Scientist: The target is a GNAT family N-acetyltransferase from Aquimarina: MLQLYKKTAEVDDGIIRNTNEVNLQYISQFLENSIDNGHVLIALIHHKIVGEIHAYTPSIYTFQHILTDITIVVDPNHLKKGIGRKLFELFLEDVKTDVTHIFRIELYTREHNDRNVKFYKSLSFINEGRQKDKIFISNSNLKPHYIWLGSILIINRTHLDFFHLTKKLRFFCRKL

The starting binder is a nanobody, numbered sequentially rather than by an antibody scheme: EVQLVESGGGLVQAGGSLRLSCVASGITIRTELMAWYRQPPGNERDWVATIYRDDTEYADSVKGRFTVSRDNAKNTLYLQMNSLEPEDTATYYCWDLIRNIWGQGTLVTVSS

Backbone model:
């Protein structure tokens, strides 16, 4: 896990965190949050971690129906093999079937990252807006940097589905 | 330095049982995310089971036959294997997912 995130942090527009922010404490914290109050999937090729996706619910009671802070990473050496799409599709399917208290999944990405924006739209995420100047880039040009805000709603659930399918263990190693 | 050492493999008859051990050093496994994998001869490593705190998950091929547990006092992860089949023949590995650290493996051979 740690090496996957370090490789991704070194690639332009890979993840928001820089390489100095990627450490064992960061990895452990998002896994804890995602296992306890979210969902996480890992892709393996030949016992090597080549991709990971996670999200978790905010600690605010009125947001308990939301997964946010979606992070997806794919090993830069394994790009264009459909790993990212497969992970995201499986993640969405797991939430629909097994994380049944979730009705909204939200994310953000850099607006100029056309690849990511097109990718999320292809997964049926809709644009809900943009945030100006949220990203600090000390070596950037003078043009504004925007965050694209996307969401997907899980519409096929009823308000009366209170069966409290608590998902204490959504973390597992999956062979893709 | 983190090290994982598997033991308890060997030759067993079909329908038999074995318990594998994975002793950790350099980490405390009490809350760590740990997994068991196996590599059948001439094949890739396959996921067997995952444990995080008290939560466990199993591959469909081993569910109901295999049980993961840990002994926090001994800093040891266990894999209890019951009702063994020839298809369970493999080298079994324990894995620290966060650090991507594997043990050296322990061979299990199930004879028919």
């Amino acid at each position: 896990m740690l090496q996957l995130y370090k490789k991704t942090a070194e690639v332009d527009d890979g993840i928001i965190r820089n390489t100095n922010e990627v450490n064992l404490q960061y990895i452990s914290q998002f896994l804890e949050n995602s296992i306890d109050n979210g969902h996480v999937l890992i892709a393996l090729i030949h016992h090597k971690i080549v991709g990971e996706i996670h999200a978790y619910t905010p600690s605010i009671y009125t947001f308990q129906h939301i997964l946010t802070d979606i992070t997806i990473v794919v090993d830069p050496n394994h790009l264009k093999k459909g790993i990212g799409r497969k992970l995201f599709e499986l993640f969405l399917e797991d939430v629909k079937t097994d994380v049944t208290h979730i009705f909204r999944i939200e994310l953000y990405t850099r607006e100029h990252n056309d690849r990511n924006v097109k990718f999320y739209k292809s997964l049926s995420f809709i644009n809900e807006g943009r945030q100006k100047d949220k990203i600090f880039i000390s070596n950037s040009n003078l043009k504004p940097h925007y965050i694209w805000l996307g969401s997907i709603l899980i519409i096929n659930r009823t308000h009366l589905d209170f069966f409290h399918l608590t998902k204490k263990l959504r973390f597992f190693c999956r062979k893709l | 330095e983190v090290q994982l050492v598997e033991s308890g493999g060997g030759l067993v008859q079909a329908g038999g049982s074995l318990r594998l051990s994975c002793v950790a050093s350099g980490i405390t496994i009490r809350t760590e995310l740990m997994a068991w994998y196996r590599q059948p001869p001439g094949n890739e490593r396959d996921w067997v089971a995952t444990i995080y705190r008290d939560d466990t998950e199993y591959a469909d091929s081993v569910k109901g036959r295999f049980t993961v547990s840990r002994d926090n006092a001994k800093n040891t992860l266990y894999l209890q294997m019951n009702s063994l089949e020839p298809e369970d023949t493999a080298t079994y590995y324990c894995w620290d997912l966060i650090r991507n650290i594997w043990g050296q493996g322990t061979l299990v051979t199930v004879s028919s």

How does it sit?

Colleague: All the structures and binding effects here come from computation, not measurement. In the binder's CDR3 loop, Leu97 and Ile98 form backbone hydrogen bonds with target Met1 and Leu2 and rest on hydrophobic side chains. In CDR2, Tyr52 meets target Ile35, while Arg53 forms salt bridges with target Glu32 and Asp36 on the same helix. Framework contacts include target Leu44 and His47.

Scientist: In the first trial, does Glu57→Lys loosen the binder's hold?

Colleague: No, the predicted hold is about the same. This CDR2 position loses its contact with target Leu169 and puts a positive charge near target Arg170, apparently at little net cost. The start remains the template, the best design so far.

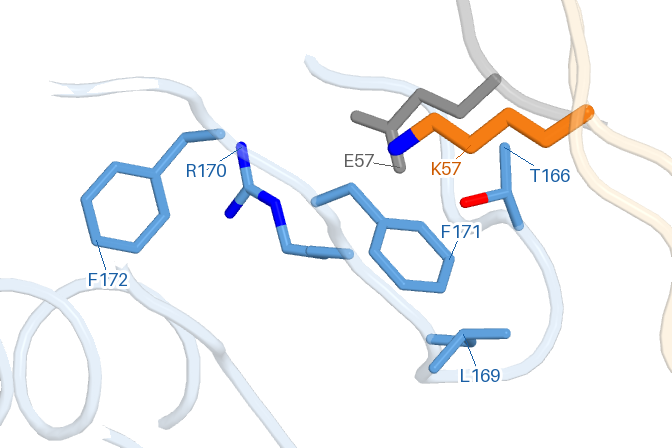
Glu57→Lys near target Leu169 and Arg170, with the old side chain gray, the new one orange and target residues blue. Only one of the repeated predictions is pictured each time, with dashes for its possible hydrogen bonds; the discussion ignores those that don't recur across predictions.

Scientist: Does Tyr52→Trp + Glu57→Trp gain or lose affinity?

Colleague: It gains a great deal of predicted affinity and becomes the template. Trp52 keeps tyrosine's contact with target Ile35 and adds target Leu31 and Glu32. Trp57 reaches target Ile35 as well as Leu169. The broad rings plausibly cover this largely hydrophobic patch better, though neither can be credited alone. The gain comes despite target Asp36 losing its bridge to binder Arg53 and now lying near the like-charged binder Asp55.

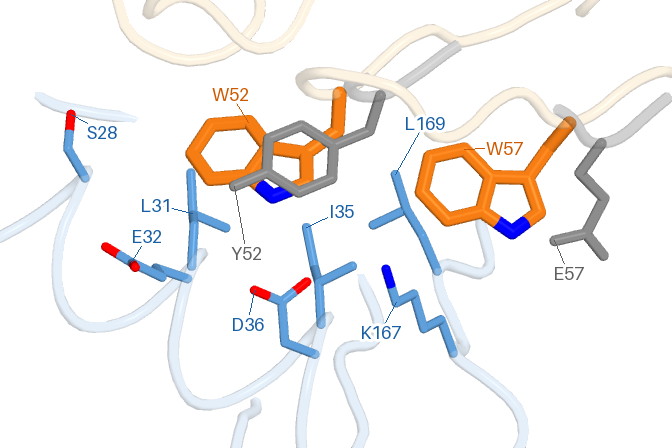
Tyr52→Trp + Glu57→Trp with target Leu31, Glu32, Ile35 and Leu169.

Scientist: How does Arg53→Glu + Ile98→Leu stack up against that template?

Colleague: Far behind in predicted binding, with no reliable placement on the target. Arg53 pairs with target Glu32, which a glutamate could repel. Ile98 fits against target Ile27 and Leu31, where leucine's different branching might also hurt.

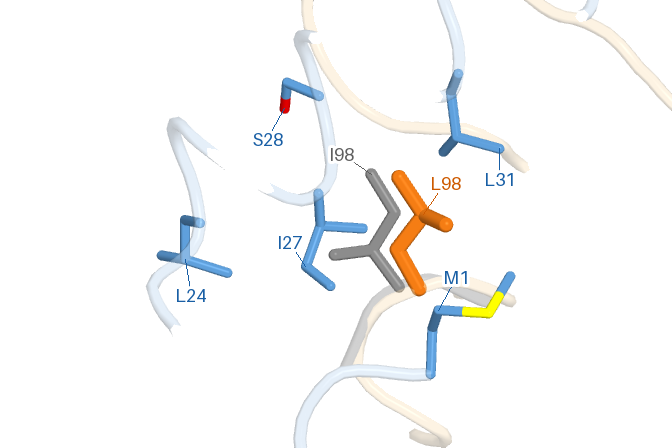
Ile98→Leu, overlaid on the earlier pose, with target Ile27 and Leu31.

Scientist: Does Thr31→His + Trp52→Leu weaken the hold?

Colleague: Yes, the modelled hold is much weaker. Binder Thr31 only grazes target Ser28, and histidine finds no steady partner. Leu52 retains target Glu32 but loses Leu31 and Ile35. The binder shifts, shedding contacts with target Lys167, Leu169 and Phe171. Losing the large ring seems the likelier cause, although it is not isolated.

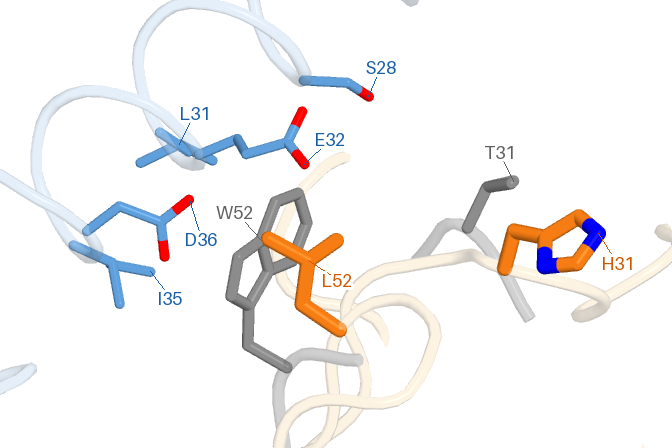
Thr31→His + Trp52→Leu with target Ser28, Leu31, Glu32 and Ile35.

Scientist: Explain whether Leu97→Lys + Arg99→Gly gains or loses affinity.

Colleague: It is predicted to lose heavily, and its pose is uncertain. In the template, Leu97 lies against target Phe171 and Arg99 against target Leu24. Lysine may bury a charge in hydrophobic surroundings, while glycine removes a side chain and may loosen CDR3.

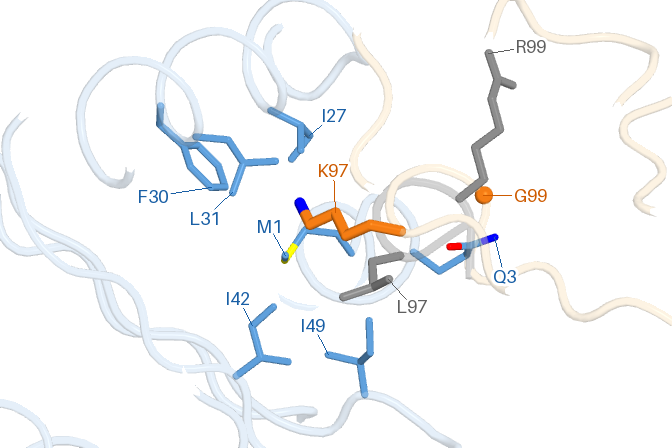
Leu97→Lys + Arg99→Gly, overlaid on the earlier pose, with target Met1, Ile27 and Ile42.

Scientist: Where does Leu33→His + Arg99→Lys stand?

Colleague: Far behind the template in computed binding, without a dependable pose. Leu33, in CDR1, touches target Leu31 and Leu169, which probably suit a polar histidine poorly. Lysine keeps Arg99's charge, but its share of the loss is unknown.

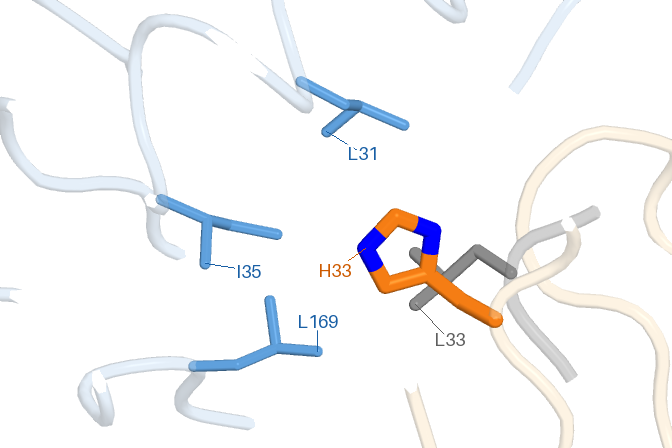
Leu33→His with target Leu31, Ile35 and Leu169.

Scientist: Does Glu32→Asn in the binder reduce its hold?

Colleague: No, the expected hold is essentially unchanged, and the template stays. Neither residue at this CDR1 position touches the target steadily.

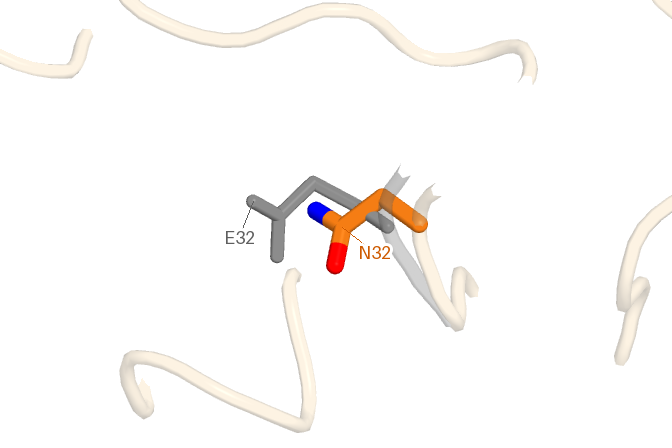
Binder Glu32→Asn, with no target residue close enough to draw.

Scientist: Is affinity gained or lost with Arg99→Val?

Colleague: Neither; predicted affinity is roughly conserved, so arginine stays. Contact with target Leu24 gives way to a hydrogen bond from the binder's backbone to target Gln3. This tolerance hints that Lys97 and His33 drive the earlier paired losses, though valine cannot speak for glycine or lysine.

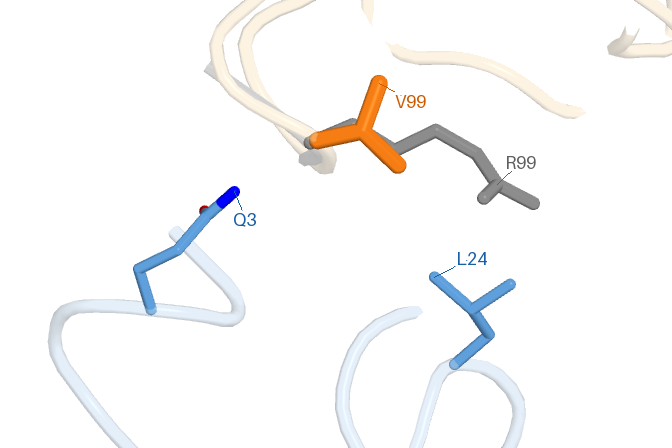
Arg99→Val with target Gln3 and Leu24.

Scientist: How does Leu97→Thr + Asn100→Lys compare?

Colleague: It falls far behind in predicted binding, and no convincing pose emerges. Threonine would bring a hydroxyl to where leucine meets target Phe171. Asn100 only brushes target Met1 and His47, but a lysine might be repelled by the target's amino terminus. Either could be responsible.

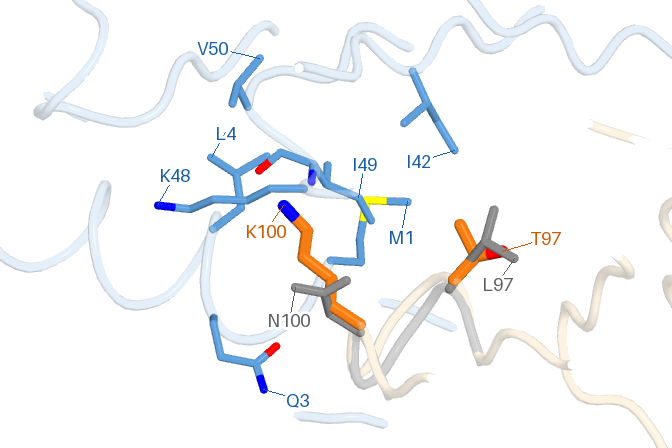
Leu97→Thr + Asn100→Lys, overlaid on the earlier pose, with target Met1, Ile42, Lys48 and Ile49.

Scientist: Does Arg53→Lys + Asn100→Leu loosen the hold?

Colleague: Yes, the computed hold drops sharply, leaving the placement unresolved. Lysine keeps the charge but may not reproduce arginine's pairing with target Glu32. Leucine removes a polar group near target Met1. This trial cannot separate the two.

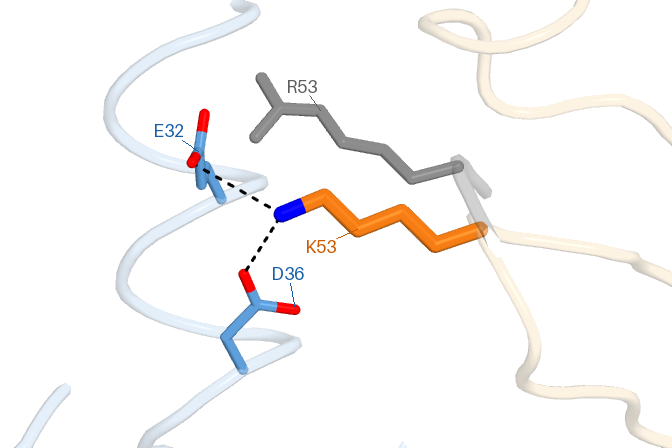
Arg53→Lys with target Glu32 and Asp36.

Scientist: Does Ile98→Trp alone gain or lose affinity?

Colleague: It loses much of its predicted affinity and has no trustworthy pose. Ile98 nestles against target Ile27 and Leu31 while its backbone bonds to target Met1 and Leu2. Tryptophan is probably too bulky to preserve that arrangement.

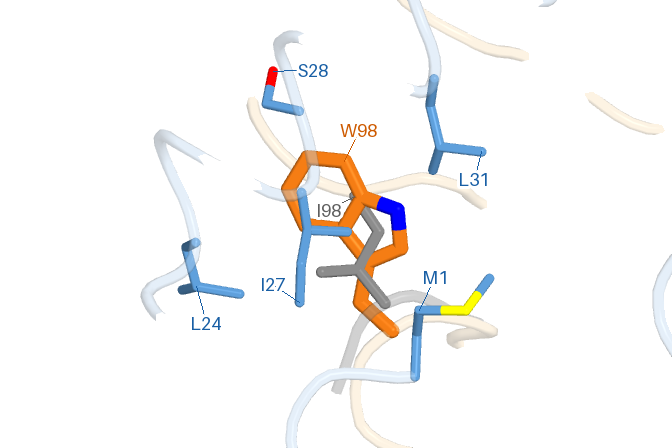
Ile98→Trp with target Met1, Ile27 and Leu31.

Scientist: How does Arg53→Val + Asp55→Asn stack up?

Colleague: Behind the template in modelled binding. Arg53 loses its salt bridge to target Glu32, and Asp55 its bridge to target Lys167. In a shifted pose, Val53 meets target Ile35 and Leu169, and Asn55 bonds to the latter's backbone. These contacts, and relief of the repulsion near target Asp36, apparently fail to compensate.

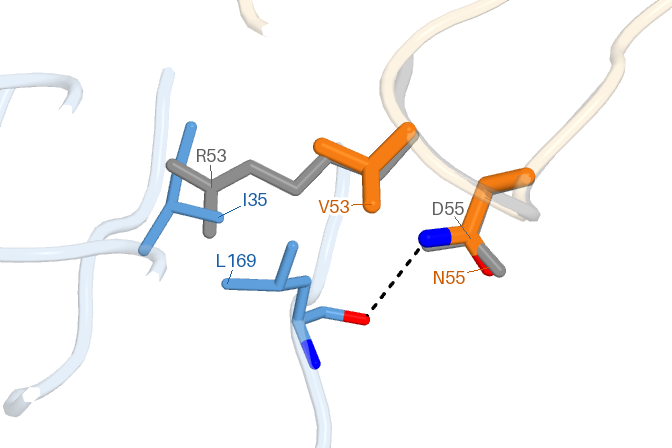
Arg53→Val + Asp55→Asn, with the old binder overlaid on the new pose, near target Ile35 and Leu169.

Scientist: Does Leu97→Val + Asn100→Glu reduce the hold?

Colleague: No, the predicted hold becomes firmer, and both substitutions enter the template. Val97 keeps leucine's backbone bond to target Met1 and its contact with target Phe171. Where asparagine hardly engages, Glu100 hydrogen-bonds to the backbone of target Met1 and Gln3 and rests against Met1 and Ile49. A carboxylate plausibly suits the exposed backbone NH groups at the start of this target helix. Binder Trp95 also gains contact with target Phe171.

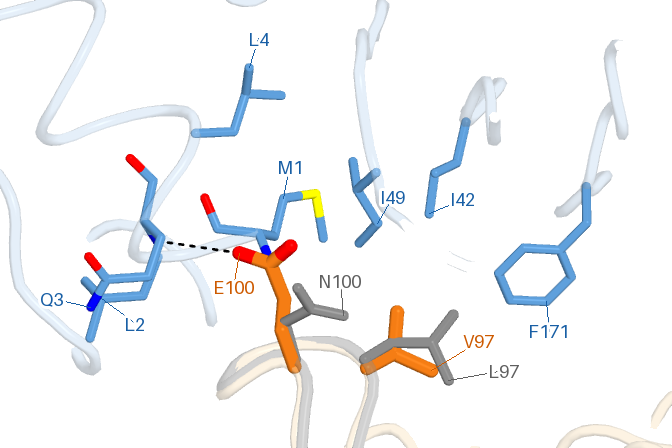
Leu97→Val + Asn100→Glu with target Met1, Gln3, Ile49 and Phe171.

Scientist: Explain whether binder Glu32→Ser gains or loses affinity.

Colleague: It gains predicted affinity and is carried forward. Neither residue touches the target steadily, so direct contacts do not explain it. Elsewhere, binder Leu33 gains contact with target Leu31, and Glu100 adds a bond to target Leu2's backbone, suggesting an indirect effect.

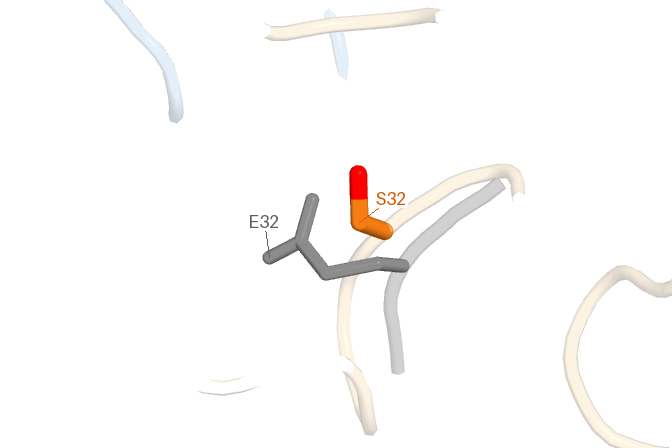
Binder Glu32→Ser, with no target residue near enough to show.

Scientist: How does the reversal Val97→Leu compare with this template?

Colleague: Behind it in predicted binding, so valine stays. Both residues bond to target Met1 and touch target Phe171, leaving the difference unexplained by contacts. The smaller valine may simply fit better in this background.

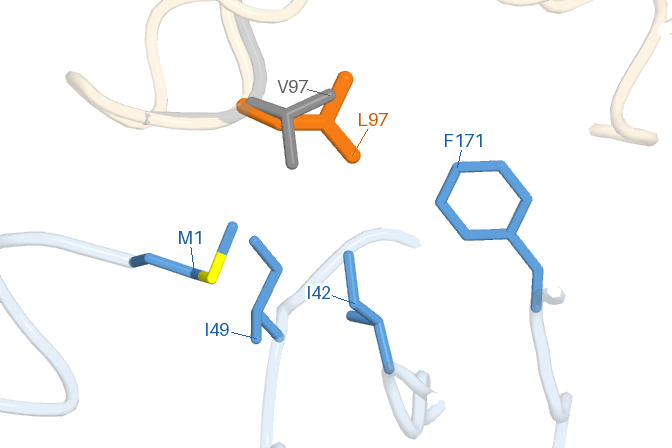
Val97→Leu with target Met1, Ile42, Ile49 and Phe171.

Scientist: Does Glu100→Leu weaken the hold?

Colleague: Yes, the predicted hold is far weaker, and the binder cannot be placed reliably. Glu100 bonds to the target backbone from Met1 through Leu4. Leucine's side chain cannot, which supports the idea that capping this helix matters.

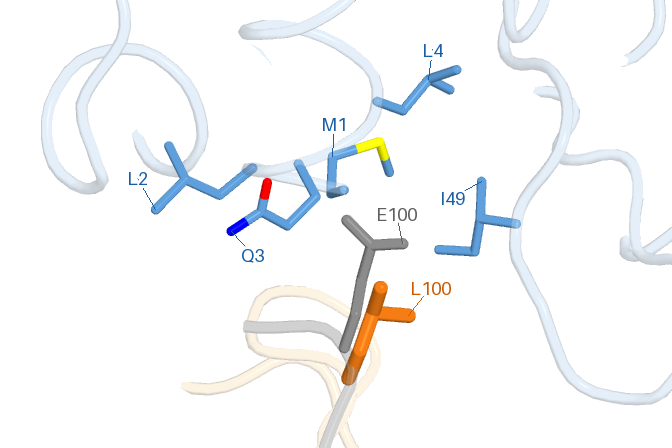
Glu100→Leu with target Met1, Leu2, Gln3 and Leu4.

Scientist: Which design is best overall?

Colleague: The one carrying Glu32→Ser + Tyr52→Trp + Glu57→Trp + Leu97→Val + Asn100→Glu: EVQLVESGGGLVQAGGSLRLSCVASGITIRTSLMAWYRQPPGNERDWVATIWRDDTWYADSVKGRFTVSRDNAKNTLYLQMNSLEPEDTATYYCWDVIREIWGQGTLVTVSS

It is predicted to bind far better than the start, with a confidently modelled interface.

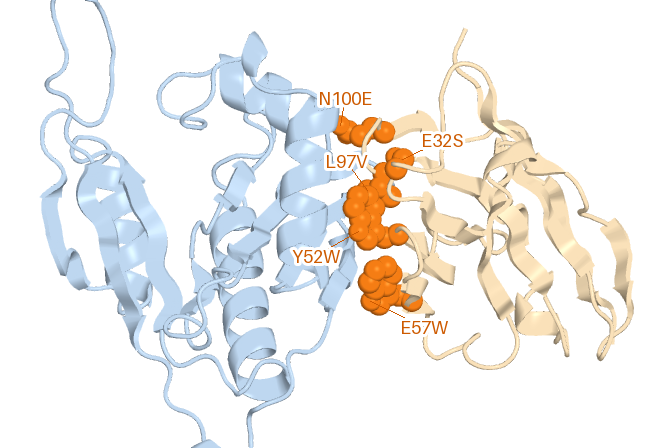
The final complex, with the target pale blue, the binder pale orange and side chains that differ from the start as orange spheres.

Scientist: What does this target want from a binder?

Colleague: In CDR2, the predictions favor tryptophans together at 52 and 57, covering target Leu31, Ile35 and Leu169, with Arg53 and Asp55 pairing with target Glu32 and Lys167. In CDR3, they favor compact hydrophobic residues, valine at 97 and isoleucine at 98, plus glutamate at 100 to engage the target's amino-terminal backbone. In CDR1, they favor keeping Leu33 and placing serine at 32, where asparagine brings no gain. Binder position 99 tolerates valine.

They argue against extra bulk at 97 or 98 and leucine at 100. Less certainly, because those substitutions come in pairs, they also argue against shrinking Trp52, giving up the CDR2 salt bridges, or putting polar side chains at binder positions 33 and 97.